The target is the flagellar biosynthesis regulatory protein FlaF from Ahrensia sp. R2A130.

Target sequence: MIMGQFGYAETNANSGKAARAGERALLRQSIDLLKLAKEQGTQSKAAVEAVYFTNRLWTAFIEDLGGEENRLEPTLRANLISIGISILRSTGRIREGDETAIDEIVEVSGIILDGLR

Starting binder sequence: SKEIEKEISKIFLEVLKLLFELIREKEDADDSPEGKKEKKEIKKIMFKVAKKFAQALKSEDDPEKALKIYKDIFEELEEFLKSR

This is the structural model for those sequences.
Amino acid sequence: MIMGQFGYAETNANSGKAARAGERALLRQSIDLLKLAKEQGTQSKAAVEAVYFTNRLWTAFIEDLGGEENRLEPTLRANLISIGISILRSTGRIREGDETAIDEIVEVSGIILDGLR
Amino acid sequence: SKEIEKEISKIFLEVLKLLFELIREKEDADDSPEGKKEKKEIKKIMFKVAKKFAQALKSEDDPEKALKIYKDIFEELEEFLKSR
Repeated sequence: MIMGQFGYAETNANSGKAARAGERALLRQSIDLLKLAKEQGTQSKAAVEAVYFTNRLWTAFIEDLGGEENRLEPTLRANLISIGISILRSTGRIREGDETAIDEIVEVSGIILDGLR
Repeated sequence: SKEIEKEISKIFLEVLKLLFELIREKEDADDSPEGKKEKKEIKKIMFKVAKKFAQALKSEDDPEKALKIYKDIFEELEEFLKSR
């Protein structure tokens, strides 16, 4: 269960709907922070917070997806891990001042948000 | 190289849209023989895509190779979805 890993060890793999709701909430928070970061600039405090949150989110997603207790199908897990790695690389581009990386992460995250419905 | 990286970003987004469309179709398939067959077909292409994603990520220092791999993924996904 991906969602349960962000604040506690509670898992409920048979409640895919609840897991997706939690993951969607975290993705939405990442999107919101990144949009604010774009408005204030890549060197702003908002950008630092957005990058920090997004990195923590995707690092935790990747660790959960790679764990033996994760019950998603292996092919879905592999694809999500690859997407996560790409997002993490893009947050590095934000730290280097590349504002287009913000748009890219927001767009990718939106696709994933819709896919987790 | 900037043009290639921009093209990679565009094709990556298109691949994701198709991949998540496949994921939704797999989730919507029922447990009938036809639904199980559909799940198996989608699982096969998702596995192929996962392998190619890994190859593209390993090609970080060769953007033209990475772009070609992402285009191959897009074409396979598009062809699979069109055939349905």

All structures and effects on binding described here are predicted by computation, and none has been measured.

The first step makes two replacements in the binder, L13→E and K43→S. L13, on the first helix, packs against target residues E107, V108 and I111, while K43, on the second, forms a salt bridge with the target's E73. The variant ranks lower than its parent, the starting design, and is set aside. It cannot be placed reliably on the target. A carboxylate beside E107 and the loss of a salt bridge are both plausible costs, but their effects cannot be separated.

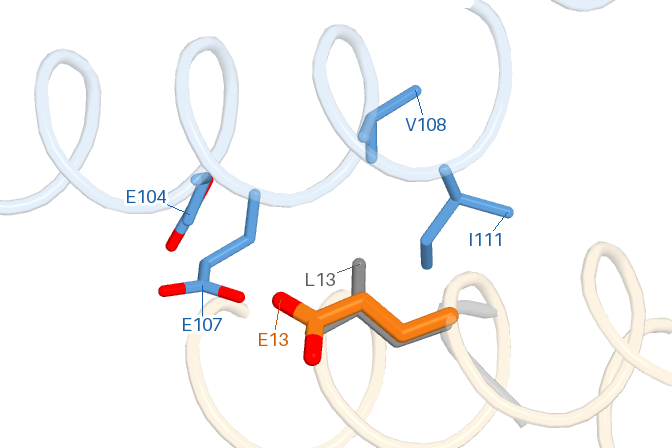
L13→E is shown near target residues E104, E107, V108 and I111, with the old side chain in gray, the new one in orange and the target's residues in blue. Each close-up shows one of several predicted models, with close polar atoms joined by dashes; the discussion ignores those that don't recur across predictions.

The next step combines F12→Y with L57→W. The binder's F12 lies against I83, S86 and V108 of FlaF, and its L57 rests on the target's S82 and I85, with a backbone hydrogen bond to R89. Together the replacements are predicted to be strongly deleterious. No dependable model of the complex emerges. Both add bulk where the binder already meets the target, so crowding at either site could be responsible.

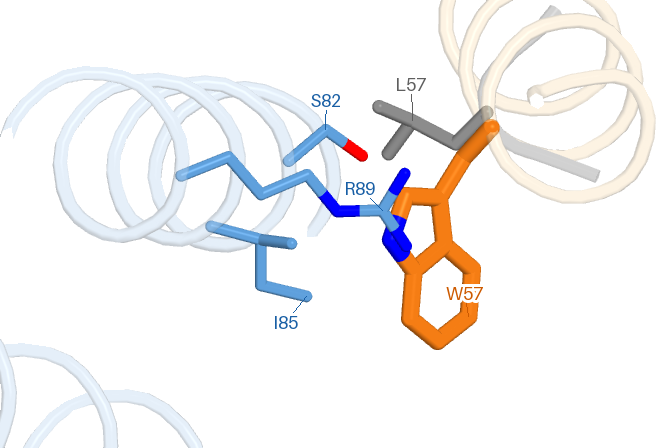
L57→W is shown with target residues S82, I85 and R89.

F12→D and K43→R again alter the ring that covers the target's I83 and V108 and the lysine that pairs with its E73. This variant ranks far lower, and its position on FlaF is uncertain. Arginine preserves the positive charge, whereas aspartate puts a small charged group in place of a large nonpolar one. That makes position 12 the likelier cause, though the pair does not prove it.

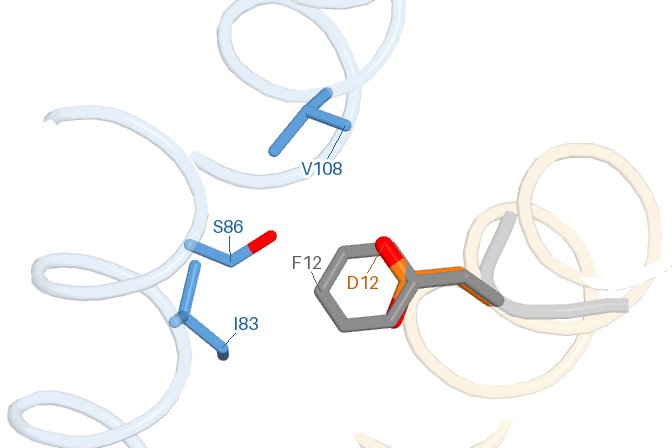
F12→D is shown near target residues I83, S86 and V108, with the variant laid onto the parent's pose.

K43→I, made alone, replaces the binder's partner for E73, in a loop of the target, with a branched hydrocarbon. The replacement is predicted to be deleterious, so the starting design remains the parent. The model gives no trustworthy arrangement of the two chains. Isoleucine cannot form a salt bridge, which suggests that the charge pair helps to anchor this particular parent.

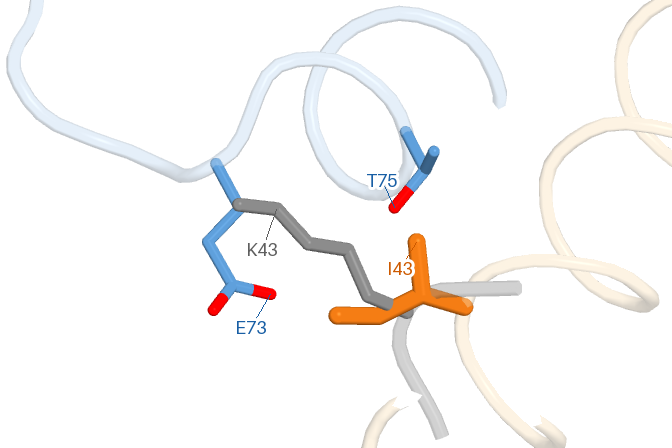
K43→I is shown with target residues E73 and T75.

Farther along the binder's first helix, F20 packs on I111, I112 and G115 of the target. With F20→M, the design ranks lower. There is no reliable complex to inspect, but a flexible methionine may cover this patch less well than a flat ring, which can lie close to a helix where glycine leaves room.

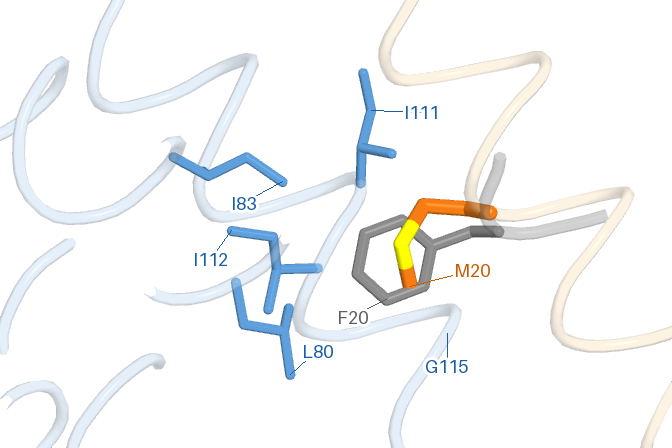
F20→M is shown with target residues L80, I83, I111, I112 and G115.

L16→V shortens a binder side chain that sits among the target's I83, V108 and I111. The variant ranks far higher and becomes the parent. Valine keeps the same partners, and the surrounding contacts shift: the binder's F20 gains the target's L80, and its F53 trades N79 for I83. The smaller residue probably lets the helices settle into a better fit while keeping the site nonpolar.

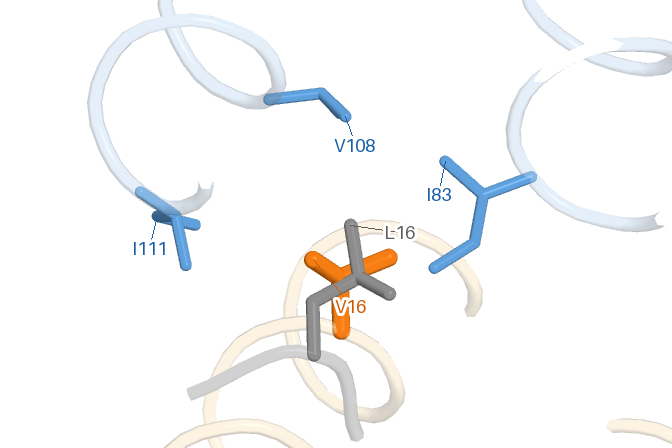
L16→V is shown with target residues I83, V108 and I111.

The adjacent binder residue, K17, leans on the target's I111. K17→R is predicted to be beneficial and is carried forward. Arginine also packs on I111, so the contacts at this step do not explain the gain. Its longer reach may improve the attraction to the target's nearby E107.

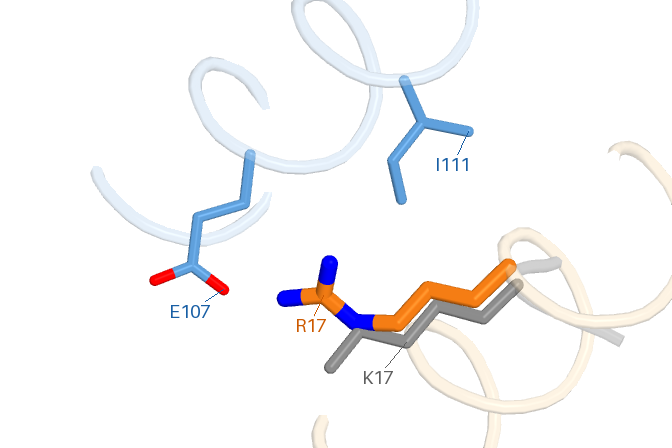
K17→R is shown with target residues E107 and I111.

F20→M is now made in a parent that carries V16 and R17, where the ring touches F6, L80, I111, I112 and G115 of FlaF. The predicted effect is strongly deleterious. Methionine retains only I111 and G115. The ring evidently spans separate parts of the target surface that the narrower side chain does not bridge here.

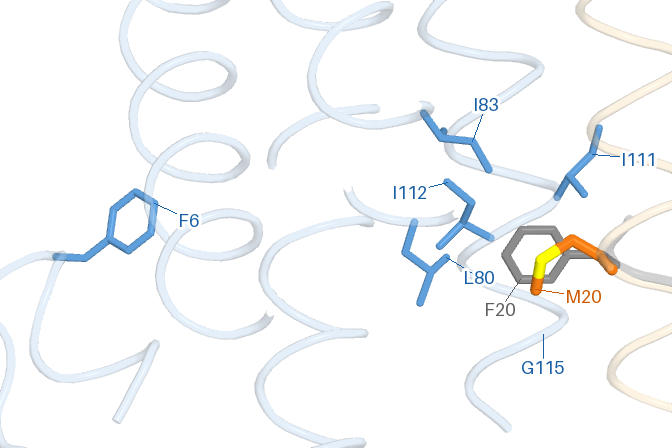
F20→M is shown with target residues F6, L80, I83, I111, I112 and G115.

I23→V trims a methyl group from the binder residue that packs on the target's L76. The resulting design ranks higher and takes over as the parent. Valine only grazes L76, while the binder's F12 picks up a contact with the target's I83 that it lacked in the preceding model. Less bulk at this end of the helix may allow better seating farther along it.

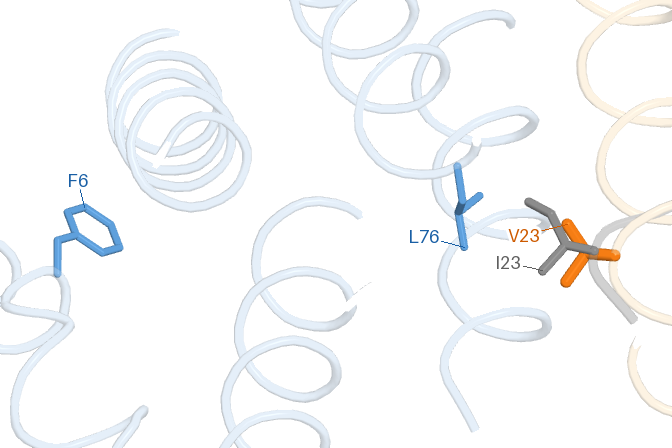
I23→V is shown with target residues F6 and L76.

On the binder's second helix, M46 packs against the target's L76 and shares a backbone hydrogen bond with N79. M46→W ranks far lower, and methionine stays. Tryptophan keeps those interactions and adds the target's E73 and T75. The binder's K43 also regains its salt bridge to E73, and its A50 makes a backbone hydrogen bond with N79, while its F12 loses the target's E104. These mostly added contacts do not account for the outcome, although the large indole may force a poorer overall fit.

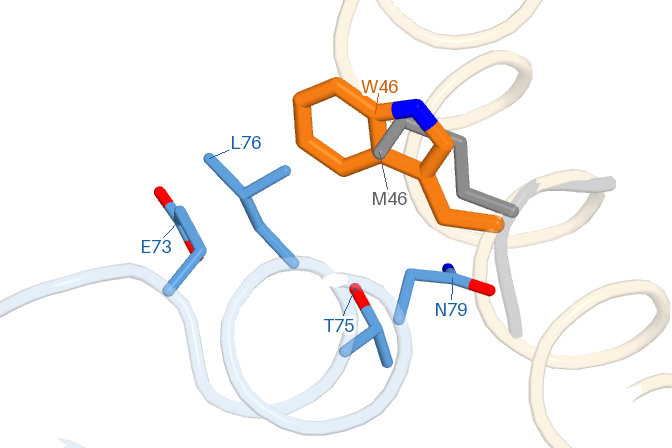
M46→W is shown with target residues E73, T75, L76 and N79.

The following step makes F20→M in the parent containing V23, whose F20 rests on the target's L80, I111, I112 and G115. The replacement is predicted to be strongly deleterious. Methionine holds the rest of the patch but misses L80. Elsewhere the binder's S9 gains packing on the target's E104 as F12 loses it, and its L13 gains I111. Methionine has now fallen short in three backgrounds, which points to a need for the ring's breadth and rigidity beyond simple hydrophobicity.

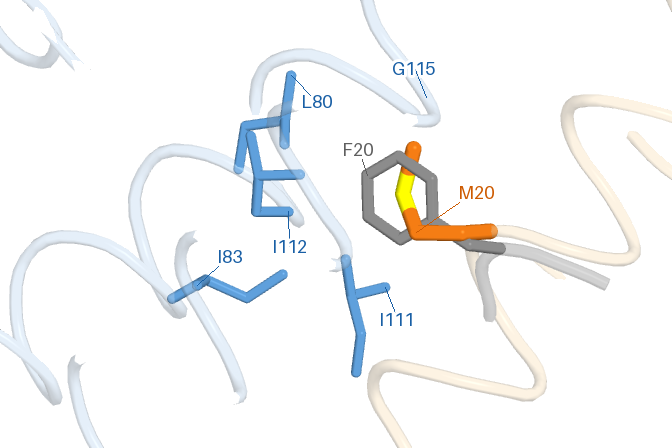
F20→M is shown with target residues L80, I83, I111, I112 and G115.

E5→Q and L13→V are introduced together on the binder's first helix. E5 has no lasting contact with FlaF, and L13 at this point packs on the target's E107. The pair is predicted to be beneficial, and both pass into the new parent. Q5 lies against the target's R93, and V13 touches E104 as well as E107. Removing a negative charge near this acidic stretch could help, as could the more compact valine, but neither can be credited alone.

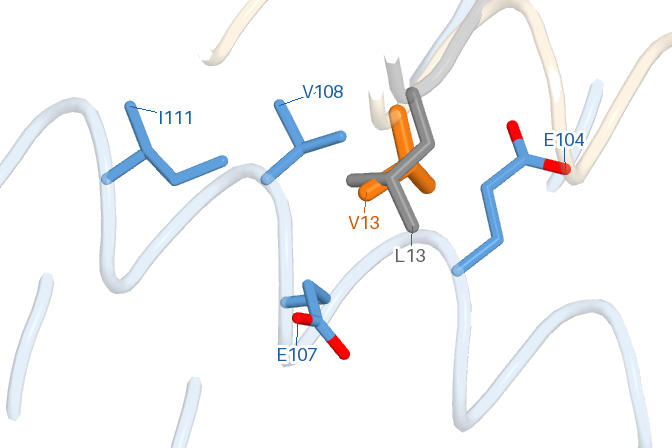
L13→V is shown with target residues E104, E107, V108 and I111.

L57→W is next made on its own. The binder's leucine packs on S82, I85 and R89 of the target and has a backbone hydrogen bond with R89. The variant ranks lower than the parent. Tryptophan still meets I85 and R89 but loses S82 and the hydrogen bond, while the binder's F53 gains the target's N79. The indole seems too large to sit as leucine does, and it may also have contributed to the result of the earlier pairing with F12→Y.

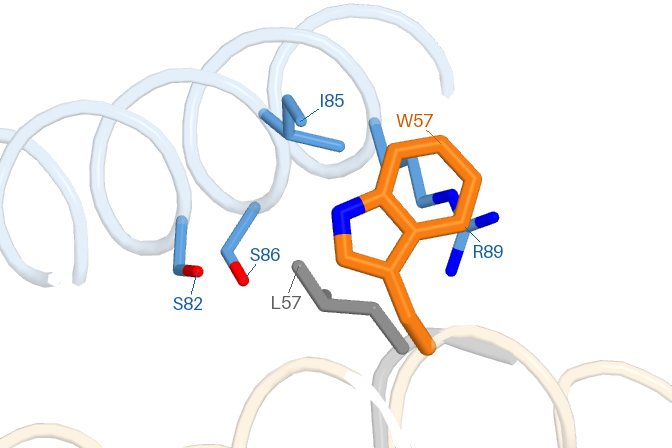
L57→W is shown with target residues S82, I85, S86 and R89.

F12→S removes the binder ring that covers the target's I83, S86, E104 and V108. A large deleterious effect is predicted. Serine makes no persistent contact, and the helix rearranges its packing: the binder's V13 moves from E104 to V108, V16 loses V108, F20 loses I111, and F20 and V23 both gain L76. Phenylalanine therefore appears both to fill its own site and to hold its neighbours in place. The earlier variants with tyrosine and aspartate fit this reading, though each carried a second replacement.

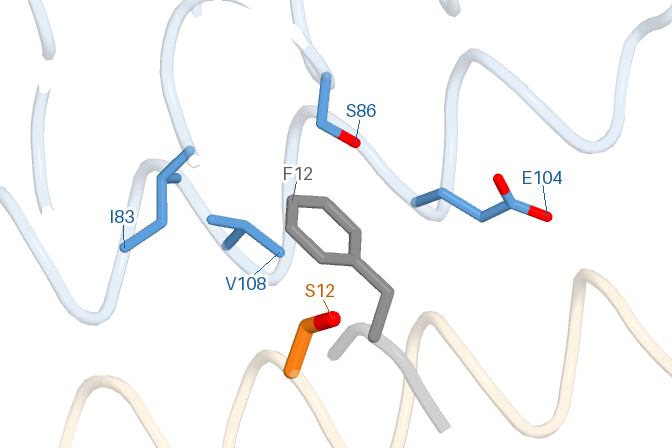
F12→S is shown with target residues I83, S86, E104 and V108.

Another step pairs V16→H with K43→S. The binder's V16 nestles among the target's I83, V108 and I111, whereas its K43 now only brushes E73 and T75. The design ranks far lower, with no reliable placement on FlaF. Because the lysine touches so little in this parent, the larger, polar histidine in a nonpolar site is the more probable cause, although it is not tested alone.

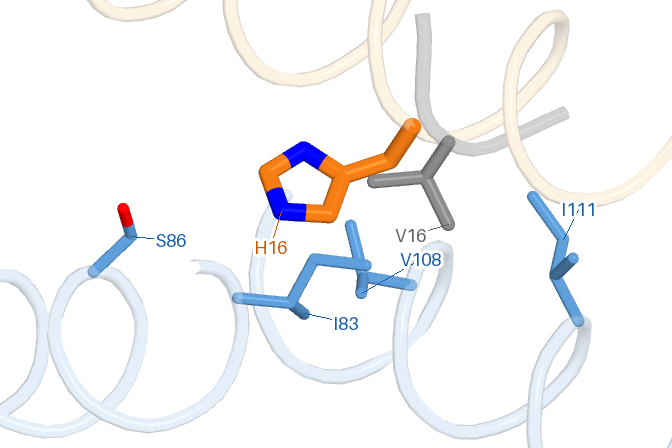
V16→H is shown with target residues I83, S86, V108 and I111.

A50→N enlarges a residue on the binder's second helix that makes only glancing contact with the target's T75, A78 and N79. The replacement is predicted to be neutral, and the parent is kept. Asparagine packs on A78 and N79 and hydrogen-bonds to the target's S82, while the binder's F47 loses T75. The lost packing and the cost of taking an amide out of water may offset the new bond.

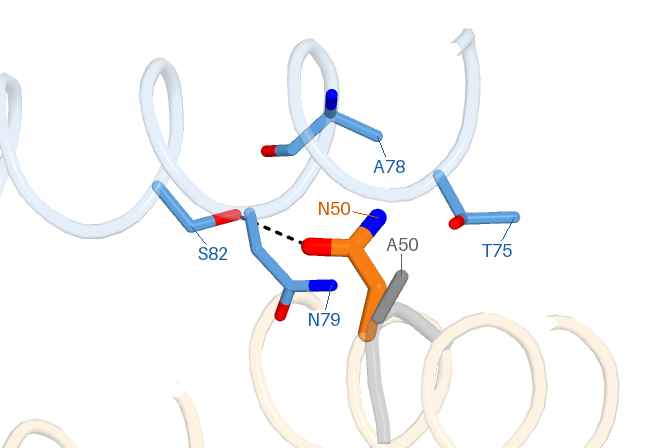
A50→N is shown with target residues T75, A78, N79 and S82.

The best design overall carries E5→Q, L13→V, L16→V, K17→R and I23→V, all on the first helix. It ranks far higher than the starting design, and its interface is predicted with confidence.

Final binder sequence: SKEIQKEISKIFVEVVRLLFELVREKEDADDSPEGKKEKKEIKKIMFKVAKKFAQALKSEDDPEKALKIYKDIFEELEEFLKSR

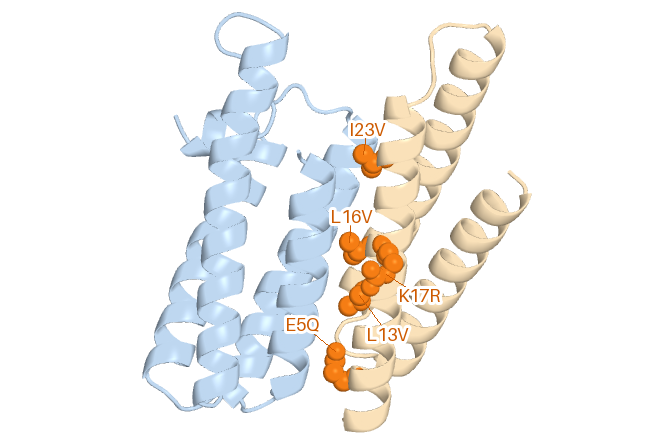
The whole final complex is shown with the target in pale blue, the binder in pale orange and the side chains that differ from the start as orange spheres.

Against FlaF, the predictions favor a binder helix that covers the nonpolar surface formed by the target's L80, I83, V108, I111 and I112. Binder positions 12, 16 and 20 carry this interface, with phenylalanine at 12 and 20 and a compact valine between them. Valine also suits position 23, and the combination of Q5 and V13 is favored. Polar partners line the edge: in the final model the binder's S9 hydrogen-bonds to the target's E104, and its R17 and E60 form salt bridges with E107 and R89, respectively.

On the second helix, the predictions favor medium-sized nonpolar residues, with M46 against the target's L76 and L57 against its S82, I85 and R89. Position 50 accepts alanine or asparagine, and lysine at 43 is preferred to isoleucine, at least in the starting design. The replacements to avoid are tryptophan at 46 or 57, methionine at 20, serine at 12, and probably other polar or charged groups at 12 or 16. On this surface a close fit appears to matter more than side-chain size or added contacts.